The binder covers one face of a DUF2188 domain-containing protein from Acetobacteraceae: a helix that mixes hydrophobic side chains with arginines, an acidic loop beside it, and the exposed backbone of a strand. All structures and binding outcomes described here come from computation, not measurement.

Target sequence: MIASRPVDIGGRFVGVAVSSHGGWRFKAVDPVVDDIDGARFDSPAEAARVARLVVQRAQDWVPAAQA

Starting antibody Fv: VH: EVQLVESGGGLVQPGGSLRLSCAASGFTITYGDYNWVRQAPGKGLEWVGEIRTKRNSYTTHYAESVKGRFTISRDDSKNSLYLQMNSLKTEDTAVYYCARDDPYVIDNDGEVIPGVPWGQGTTVTVSS VL: DIVMTQTPLSLSVTPGQPASISCKSSQSLVDSFGYDSLNWVLQKPGQSPQRLIYEASQRLSGVPDRFSGSGSGTDFTLKISRVEAEDVGVYYCMQSLRGFTFGQGTKLEIK

Backbone model:
């Protein structure tokens, strides 16, 4: 049986974890997570955690105003 | 299996130049942000700068102490990062490490590896 | 600039006893997703640094559960419930919100 789990980061749909041969593969839908397209994970929860870290890197590094 | 290896360190006079390399194996650098960090003898860790991914336009950021003198670059096809150091000062004497920003890496088999090792470092000595 | 301040700078601990290290940042380390961008890094004698904890409290795989991180915003703590001989080294807190900024380091020794 093939199962799929949507992956949402902050309410935004970015991709799908799909069951595959004793594990899960990530299928990127939002380009922000293309870097992990096809990666294998032990669970949909792990896929979501890594996807969040990828989204954070793409959005969170902003050169700070000098403090 | 995943590894970063720095090279190119050596002895150089003040005002000189040196180019450091960081080669990755067991994974590709393409999808990660990378940092250079240095450690002067007997001192703590000091951030030097960062280079981001192609998706982020290879944007770089530098510590104020090196801005204008150091340039970080990467070649994703050679799986390598570089630190060009110009106008070197004695204060730049340190072991230089390259490090992946993210706490994970995806290896060449597509497995997520938690905990990305820092490189072993390469020593730069700036002395008359 | 974000300034990271660690205390104490040196610890001498009897094996089996707890240790605690404090880290304070000059600015909030909370990112746009609500997570703390605070990491703990260990440098064992003669070795390269290695990350132990990210997001203030998340242990990396292979890090013993006697290590625990806590805190939020600007105040963070690393605790070792029972110090062992292999725990010796210098512990750094490191912010990763904007570049990497390190605390001064805390040298842990066995007495």
């Amino acid at each position: 049986m093939i199962a799929s789990r949507p992956v949402d980061i902050g309410g935004r749909f970015v991709g799908v974890a799909v069951s595959s041969h004793g594990g899960w593969r990530f299928k990127a839908v939002d380009p922000v997570v293309d870097d992990i397209d096809g990666a294998r994970f032990d669970s949909p929860a792990e896929a979501a955690r890594v996807a969040r870290l990828v989204v954070q890197r793409a959005q969170d590094w902003v050169p700070a105003a000098q403090a | 299996e995943v590894q970063l290896v720095e090279s190119g360190g050596g002895l150089v006079q003040p005002g000189g130049s040196l180019r450091l390399s960081c080669a990755a194996s067991g994974f590709t650098i393409t999808y990660g942000d990378y940092n250079w960090v240095r450690q002067a003898p007997g001192k703590g860790l000091e951030w030097v700068g960062e280079i981001r991914t192609k998706r982020n336009s290879y944007t770089t950021h530098y510590a104020e102490s090196v801005k204008g003198r150091f340039t970080i670059s990467r070649d994703d096809s050679k799986n390598s990062l570089y630190l060009q150091m110009n106008s070197l000062k004695t204060e730049d004497t340190a072991v230089y490490y390259c490090a992946r920003d993210d706490p994970y890496v995806i290896d060449n088999d597509g497995e997520v590896i938690p905990g990305v090792p820092w490189g072993q470092g390469t020593t730069v000595t700036v002395s008359s | 600039d974000i300034v990271m301040t660690q205390t104490p700078l040196s610890l001498s601990v009897t094996p089996g006893q707890p240790a605690s290290i404090s880290c304070k940042s000059s600015q909030s380390l909370v990112d746009s997703f609500g997570y703390d961008s605070l990491n703990w890094v260990l440098q064992k004698p003669g070795q390269s640094p290695q990350r132990l904890i990210y997001e203030a409290s998340q242990r990396l795989s292979g890090v013993p559960d006697r290590f625990s991180g806590s805190g939020s915003g600007t105040d963070f703590t690393l605790k070792i419930s029972r110090v062992e001989a292999e725990d010796v080294g210098v512990y750094y807190c490191m912010q990763s919100l904007r570049g990497f900024t390190f605390g001064q380091g805390t040298k842990l020794e066995i007495k």

Binder residues carry HC or LC for the heavy or light chain, and unprefixed residues belong to the target. Numbering is sequential along each chain.

In the starting model, CDR-H3 spans the site. HC P103 and HC Y104 lie on the helix around L53, HC I106 rests on I36 and A39, and HC G110 pairs its backbone with that of R40 in the strand. HC D33 and HC D102 form salt bridges with R57, while the light chain follows the helix from R49 to Q56.

The double mutant LC F33D, LC Q58K is predicted to be deleterious relative to the start. LC F33 in CDR-L1 normally covers I9, V55 and Q56, and LC Q58 in CDR-L2 hydrogen-bonds to R49. The mutant has no reliable pose. A carboxylate on a hydrophobic patch and a lysine near an arginine are both plausible causes.

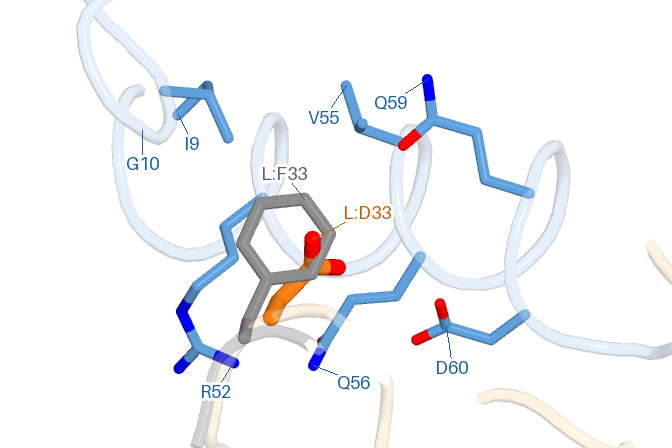
LC F33D overlaid on the earlier pose near I9, V55 and Q56, with the old side chain gray, the new one orange and target residues blue. These views use one predicted model apiece and draw its polar contacts as dashes; the text counts only contacts that most of the models share.

Combining HC Y104R with LC Y35R is also predicted to be deleterious. The CDR-H3 tyrosine lies on V50 and L53, and the CDR-L1 tyrosine against R52. Neither arginine can be placed with confidence, but trading rings for positive charges probably suits this arginine-bearing helix poorly.

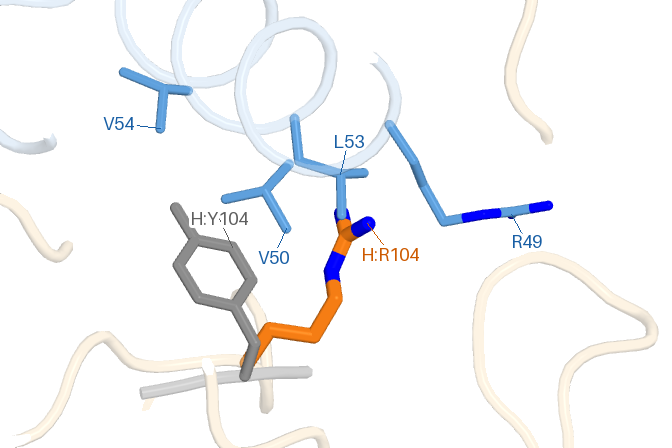
HC Y104R overlaid on the earlier pose, with R49, V50, L53 and V54.

For LC S32R, in CDR-L1, the prediction is deleterious. The serine only grazes D60, and the mutant complex is too uncertain to assign new contacts. The contacts do not explain this result.

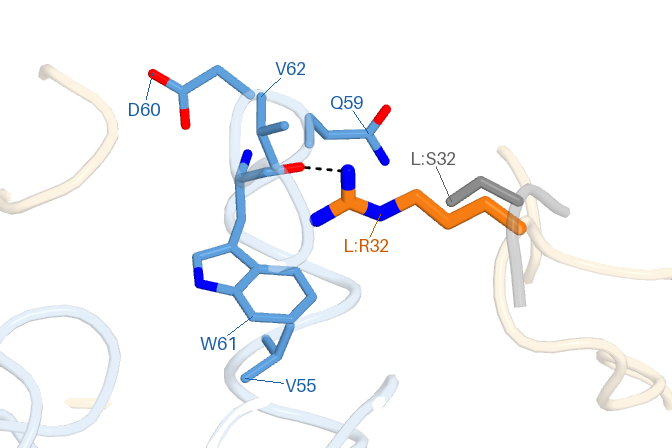
LC S32R beside V55, Q59, D60 and W61.

HC Y31H, in CDR-H1, is predicted to be neutral. Histidine leans on D35 as tyrosine does, suggesting that either ring serves here. Elsewhere LC E55 gains a salt bridge with R49 and LC F33 loses touch with V55. The start remains the best design so far.

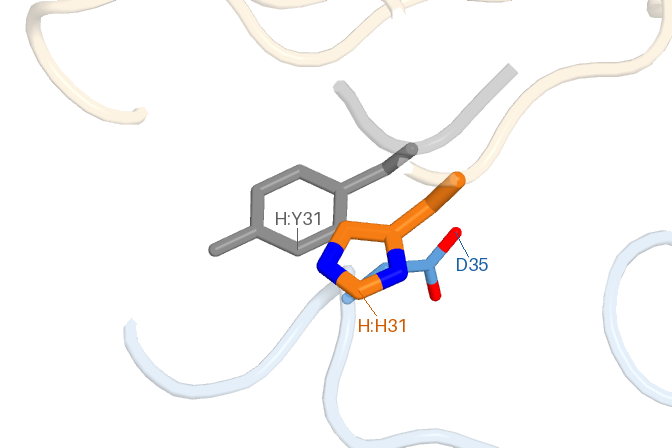
HC Y31H next to D35.

The framework mutation LC Y54W is predicted to be deleterious. The tyrosine sits at the edge of the interface, just reaching R49, and the tryptophan mutant yields no trustworthy pose. The larger ring may not fit, or the hydroxyl may be missed.

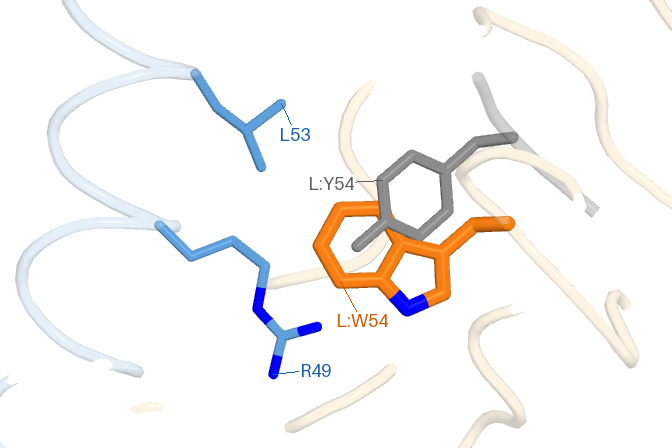
LC Y54W with R49 and L53.

Together, LC Y35R and LC R98Y are predicted to be deleterious. LC Y35 rests on R52, whereas LC R98 in CDR-L3 has no consistent target contact, and the mutant's pose is unresolved. Both mutants containing LC Y35R fare badly, which fits repulsion from R52, although neither tests it alone.

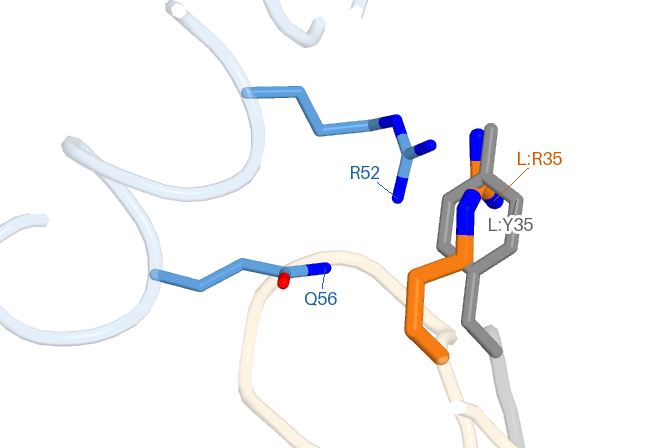
LC Y35R with R52 and Q56.

Pairing HC Y31H with HC G110Y gives a neutral prediction. The histidine stays on D35 and adds a hydrogen bond from its backbone to R57. The tyrosine keeps the glycine's backbone pairing with R40 and touches G38, while HC E111 stops packing against R40. There seems to be room for a large side chain at HC 110, but the pair is not carried forward.

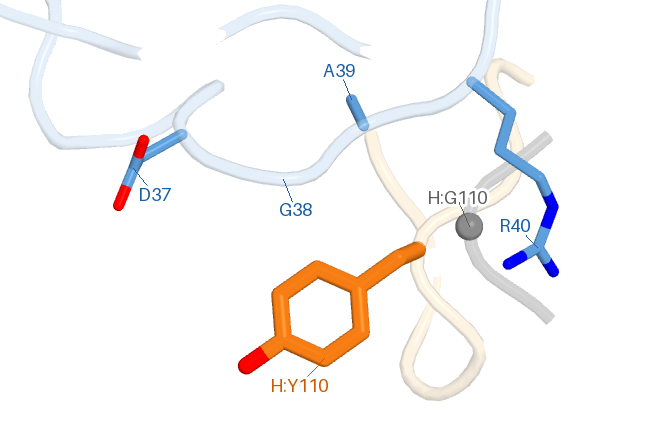
HC G110Y alongside D37, G38, A39 and R40.

On its own, HC Y104K is predicted to be deleterious. It removes the ring that covers V50 and L53, and no dependable pose remains. As a single mutation, it is better evidence that this hydrophobic patch prefers an aromatic group to a flexible cation.

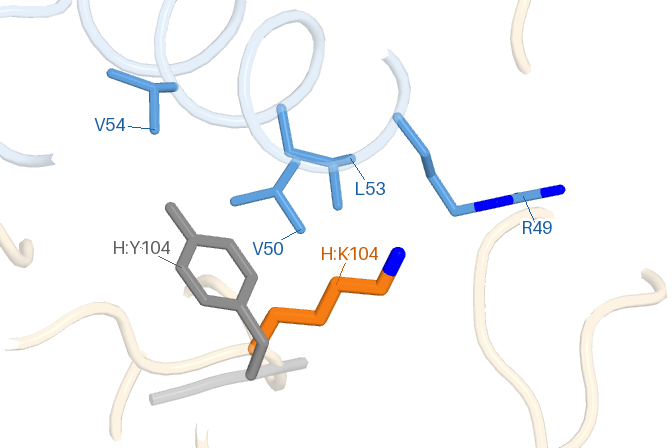
HC Y104K overlaid on the earlier pose, with R49, V50, L53 and V54.

The CDR-H3 mutations HC D102E and HC G110R are jointly predicted to be beneficial. The glutamate still lies against R57, though without the aspartate's salt bridge in this model. The arginine preserves the backbone pairing with R40 and adds hydrogen bonds to the backbone of D35 and D37, bringing positive charge to the acidic loop. HC Y104 also gains a hydrogen bond to D35 and contact with V54, and HC Y31 reaches D34. This becomes the best design so far.

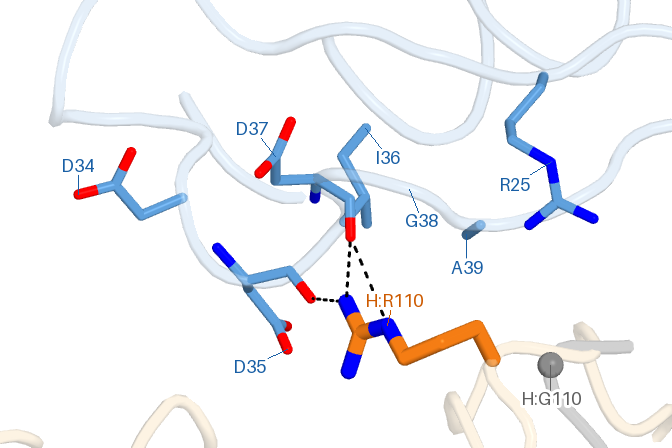
HC G110R with R25 and the stretch from D34 to A39.

Reverting one of these with HC R110G is predicted to be deleterious. The pairing with R40 survives, but the arginine's bonds to D35 and D37 go. So do the HC Y104 bond to D35 and the packing of HC Y31 on D34 and HC D33 on R57. The arginine therefore contributes in its own right, probably by holding CDR-H3 against the loop, and it stays.

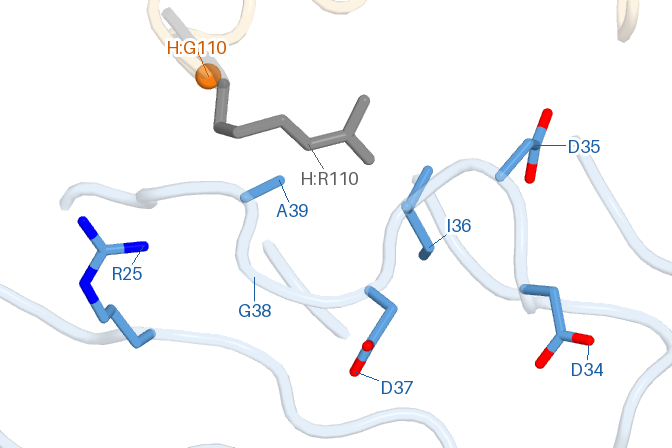
HC R110G with R25 and the stretch from D34 to A39.

In CDR-L1, LC S37W is predicted to be beneficial. The serine makes no lasting contact, whereas the indole reaches Q56 and R57 at the end of the helix. LC F33 shifts from I9 and V55 to W61, and HC E111 loses its packing on R40. Filling unused space against those long side chains apparently outweighs the losses, and the tryptophan is carried forward.

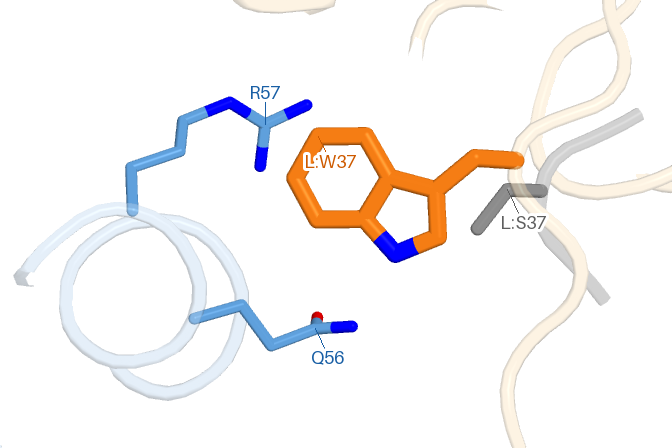
LC S37W with Q56 and R57.

The mutant carrying LC Y35D and LC W37Q is predicted to be strongly deleterious. It strips away the rings that lie on R52, Q56 and R57, and the complex can no longer be modelled confidently. An acid near R52 looks reasonable by charge, so lost aromatic packing is the likelier cause, though the blame cannot be divided.

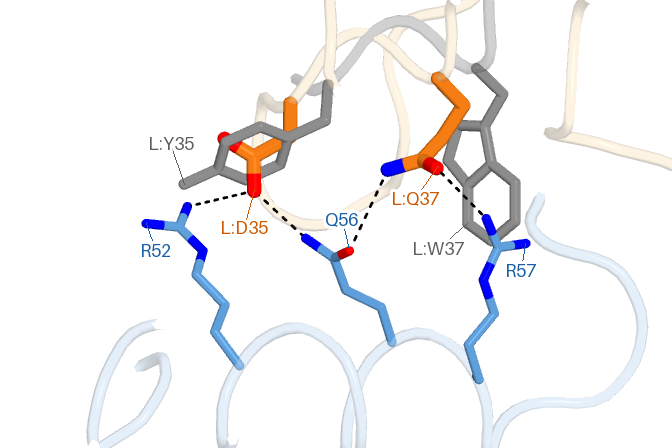
LC Y35D and LC W37Q with R52, Q56 and R57.

Made in the best design so far, LC S32R is predicted to be beneficial, and it is kept. Where serine has no stable contact, arginine hydrogen-bonds to the backbone of V55, Q56, A58 and W61. The C-terminal end of a helix exposes carbonyls that suit a guanidinium group. LC F33 regains V55 and HC R55 meets A58, while HC R100 loses a salt bridge with D35. The same mutation is predicted to hurt the starting design, so context matters. Nearby LC W37 may position the loop, but the heavy chain has changed too.

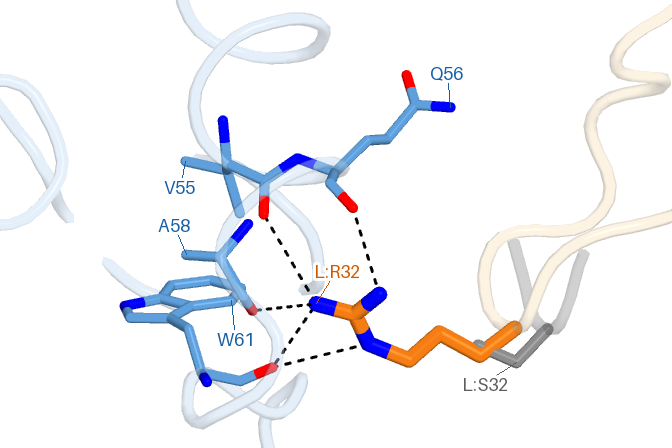
LC S32R with V55, Q56, A58 and W61.

Repeating HC R110G in this background again gives a deleterious prediction. Glycine retains the backbone bond to R40 but not the bonds to D35 and D37, and HC Y104 once more lets go of D35. The light-chain gains do not appear to replace this hold on the acidic loop.

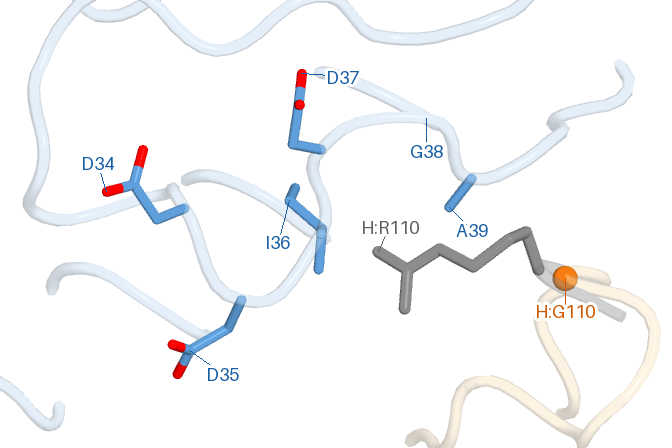
HC R110G beside the stretch from D34 to A39.

LC F33D alone is predicted to be deleterious. The phenylalanine now nestles among V55, Q56, W61 and P63, and aspartate keeps none of these contacts. Its neighbor LC R32 loses the bonds to V55 and Q56, and HC R52 comes off Q59. The ring probably both covers a hydrophobic patch and steadies CDR-L1.

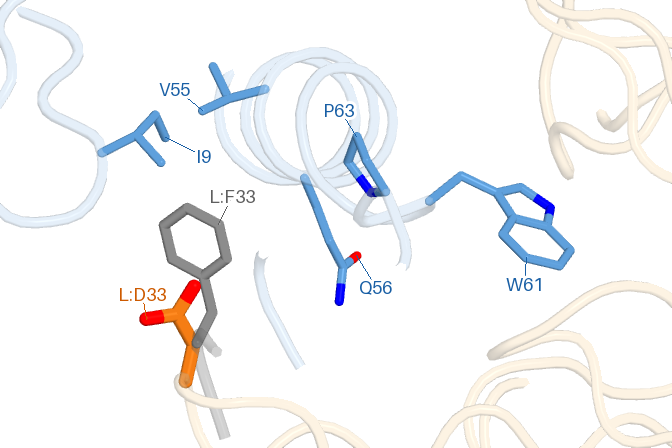
LC F33D with I9, V55, Q56, W61 and P63.

With HC Y31H and HC E102D together, the predicted effect is deleterious. Histidine keeps D35 but loses D34. The glutamate by now both packs against R57 and forms a salt bridge with it, and the shorter aspartate retains only the bridge. The HC Y104 bond to D35 and LC Y54 contact with L53 also disappear. The earlier neutral result for HC Y31H casts suspicion on HC E102D, but that result comes from a different background.

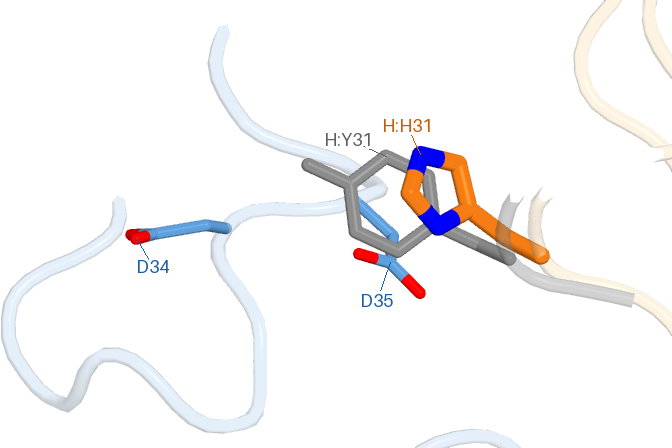
HC Y31H with D34 and D35.

LC Y54Q combined with LC E55D is predicted to be strongly deleterious. In the best design so far, the tyrosine hydrogen-bonds to R49 and rests on L53, while glutamine hardly reaches either. The CDR-L2 aspartate preserves the glutamate's salt bridge with R52. The contacts thus point toward the missing ring, although the shorter acid may share the cost.

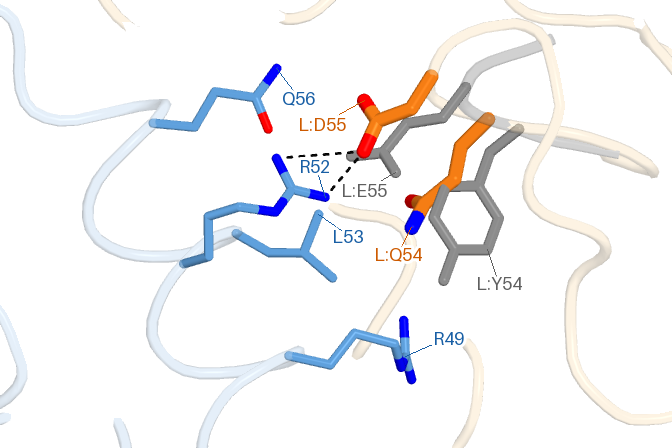
LC Y54Q and LC E55D with R49, R52, L53 and Q56.

HC I106K, in CDR-H3, is predicted to be neutral. Lysine keeps the isoleucine's contacts with I36 and A39 and adds hydrogen bonds to the backbone of D35 and D37. However, HC R110 loses its own bond to D35 and sits against G38, close to the like-charged R25. HC V112 gains V50, while HC P103 leaves L53 and HC R52 leaves Q59. The two cations may compete for one loop, and the mutation is not kept.

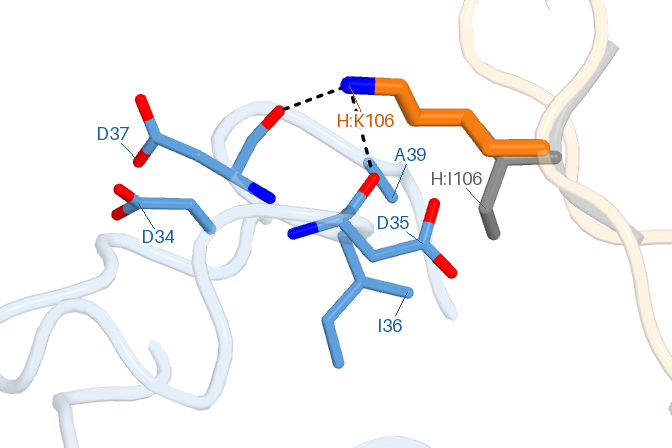
HC I106K with D34, D35, I36, D37 and A39.

The best design overall carries HC D102E, HC G110R, LC S32R and LC S37W. It is predicted to be far better than the start, with moderate confidence in the modelled interface.

Its sequence: VH: EVQLVESGGGLVQPGGSLRLSCAASGFTITYGDYNWVRQAPGKGLEWVGEIRTKRNSYTTHYAESVKGRFTISRDDSKNSLYLQMNSLKTEDTAVYYCARDEPYVIDNDREVIPGVPWGQGTTVTVSS VL: DIVMTQTPLSLSVTPGQPASISCKSSQSLVDRFGYDWLNWVLQKPGQSPQRLIYEASQRLSGVPDRFSGSGSGTDFTLKISRVEAEDVGVYYCMQSLRGFTFGQGTKLEIK

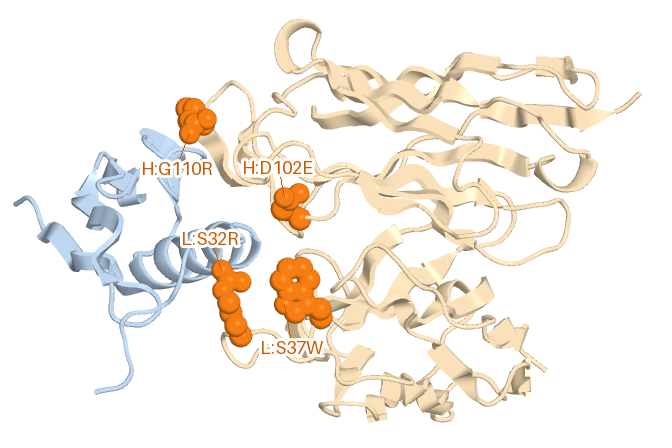
The final complex, with the target pale blue, the binder pale orange and side chains that differ from the start as orange spheres.

Against this target, the predictions favor aromatic cover along the helix and the loop that follows it. HC Y104 lies on V50, L53 and V54, LC Y54 on L53, LC Y35 on R52, LC W37 on Q56 and R57, and LC F33 among V55, W61 and P63. Acids complement these rings by meeting the target's arginines: HC D101 and HC E102 at R57, LC E55 at R52 and HC E111 at R40.

They also favor arginine where it can reach exposed backbone, at HC 110 for the acidic loop and, with the other retained mutations present, at LC 32 for the helix end. HC 106 accepts isoleucine or lysine, and HC 31 accepts histidine, at least in the starting background. The predictions argue against positive charge at HC 104, an acid at LC 33, tryptophan at LC 54 and a return to glycine at HC 110. Less directly, the double mutants warn against replacing the rings at LC 35, LC 37 and LC 54 with charged or polar side chains.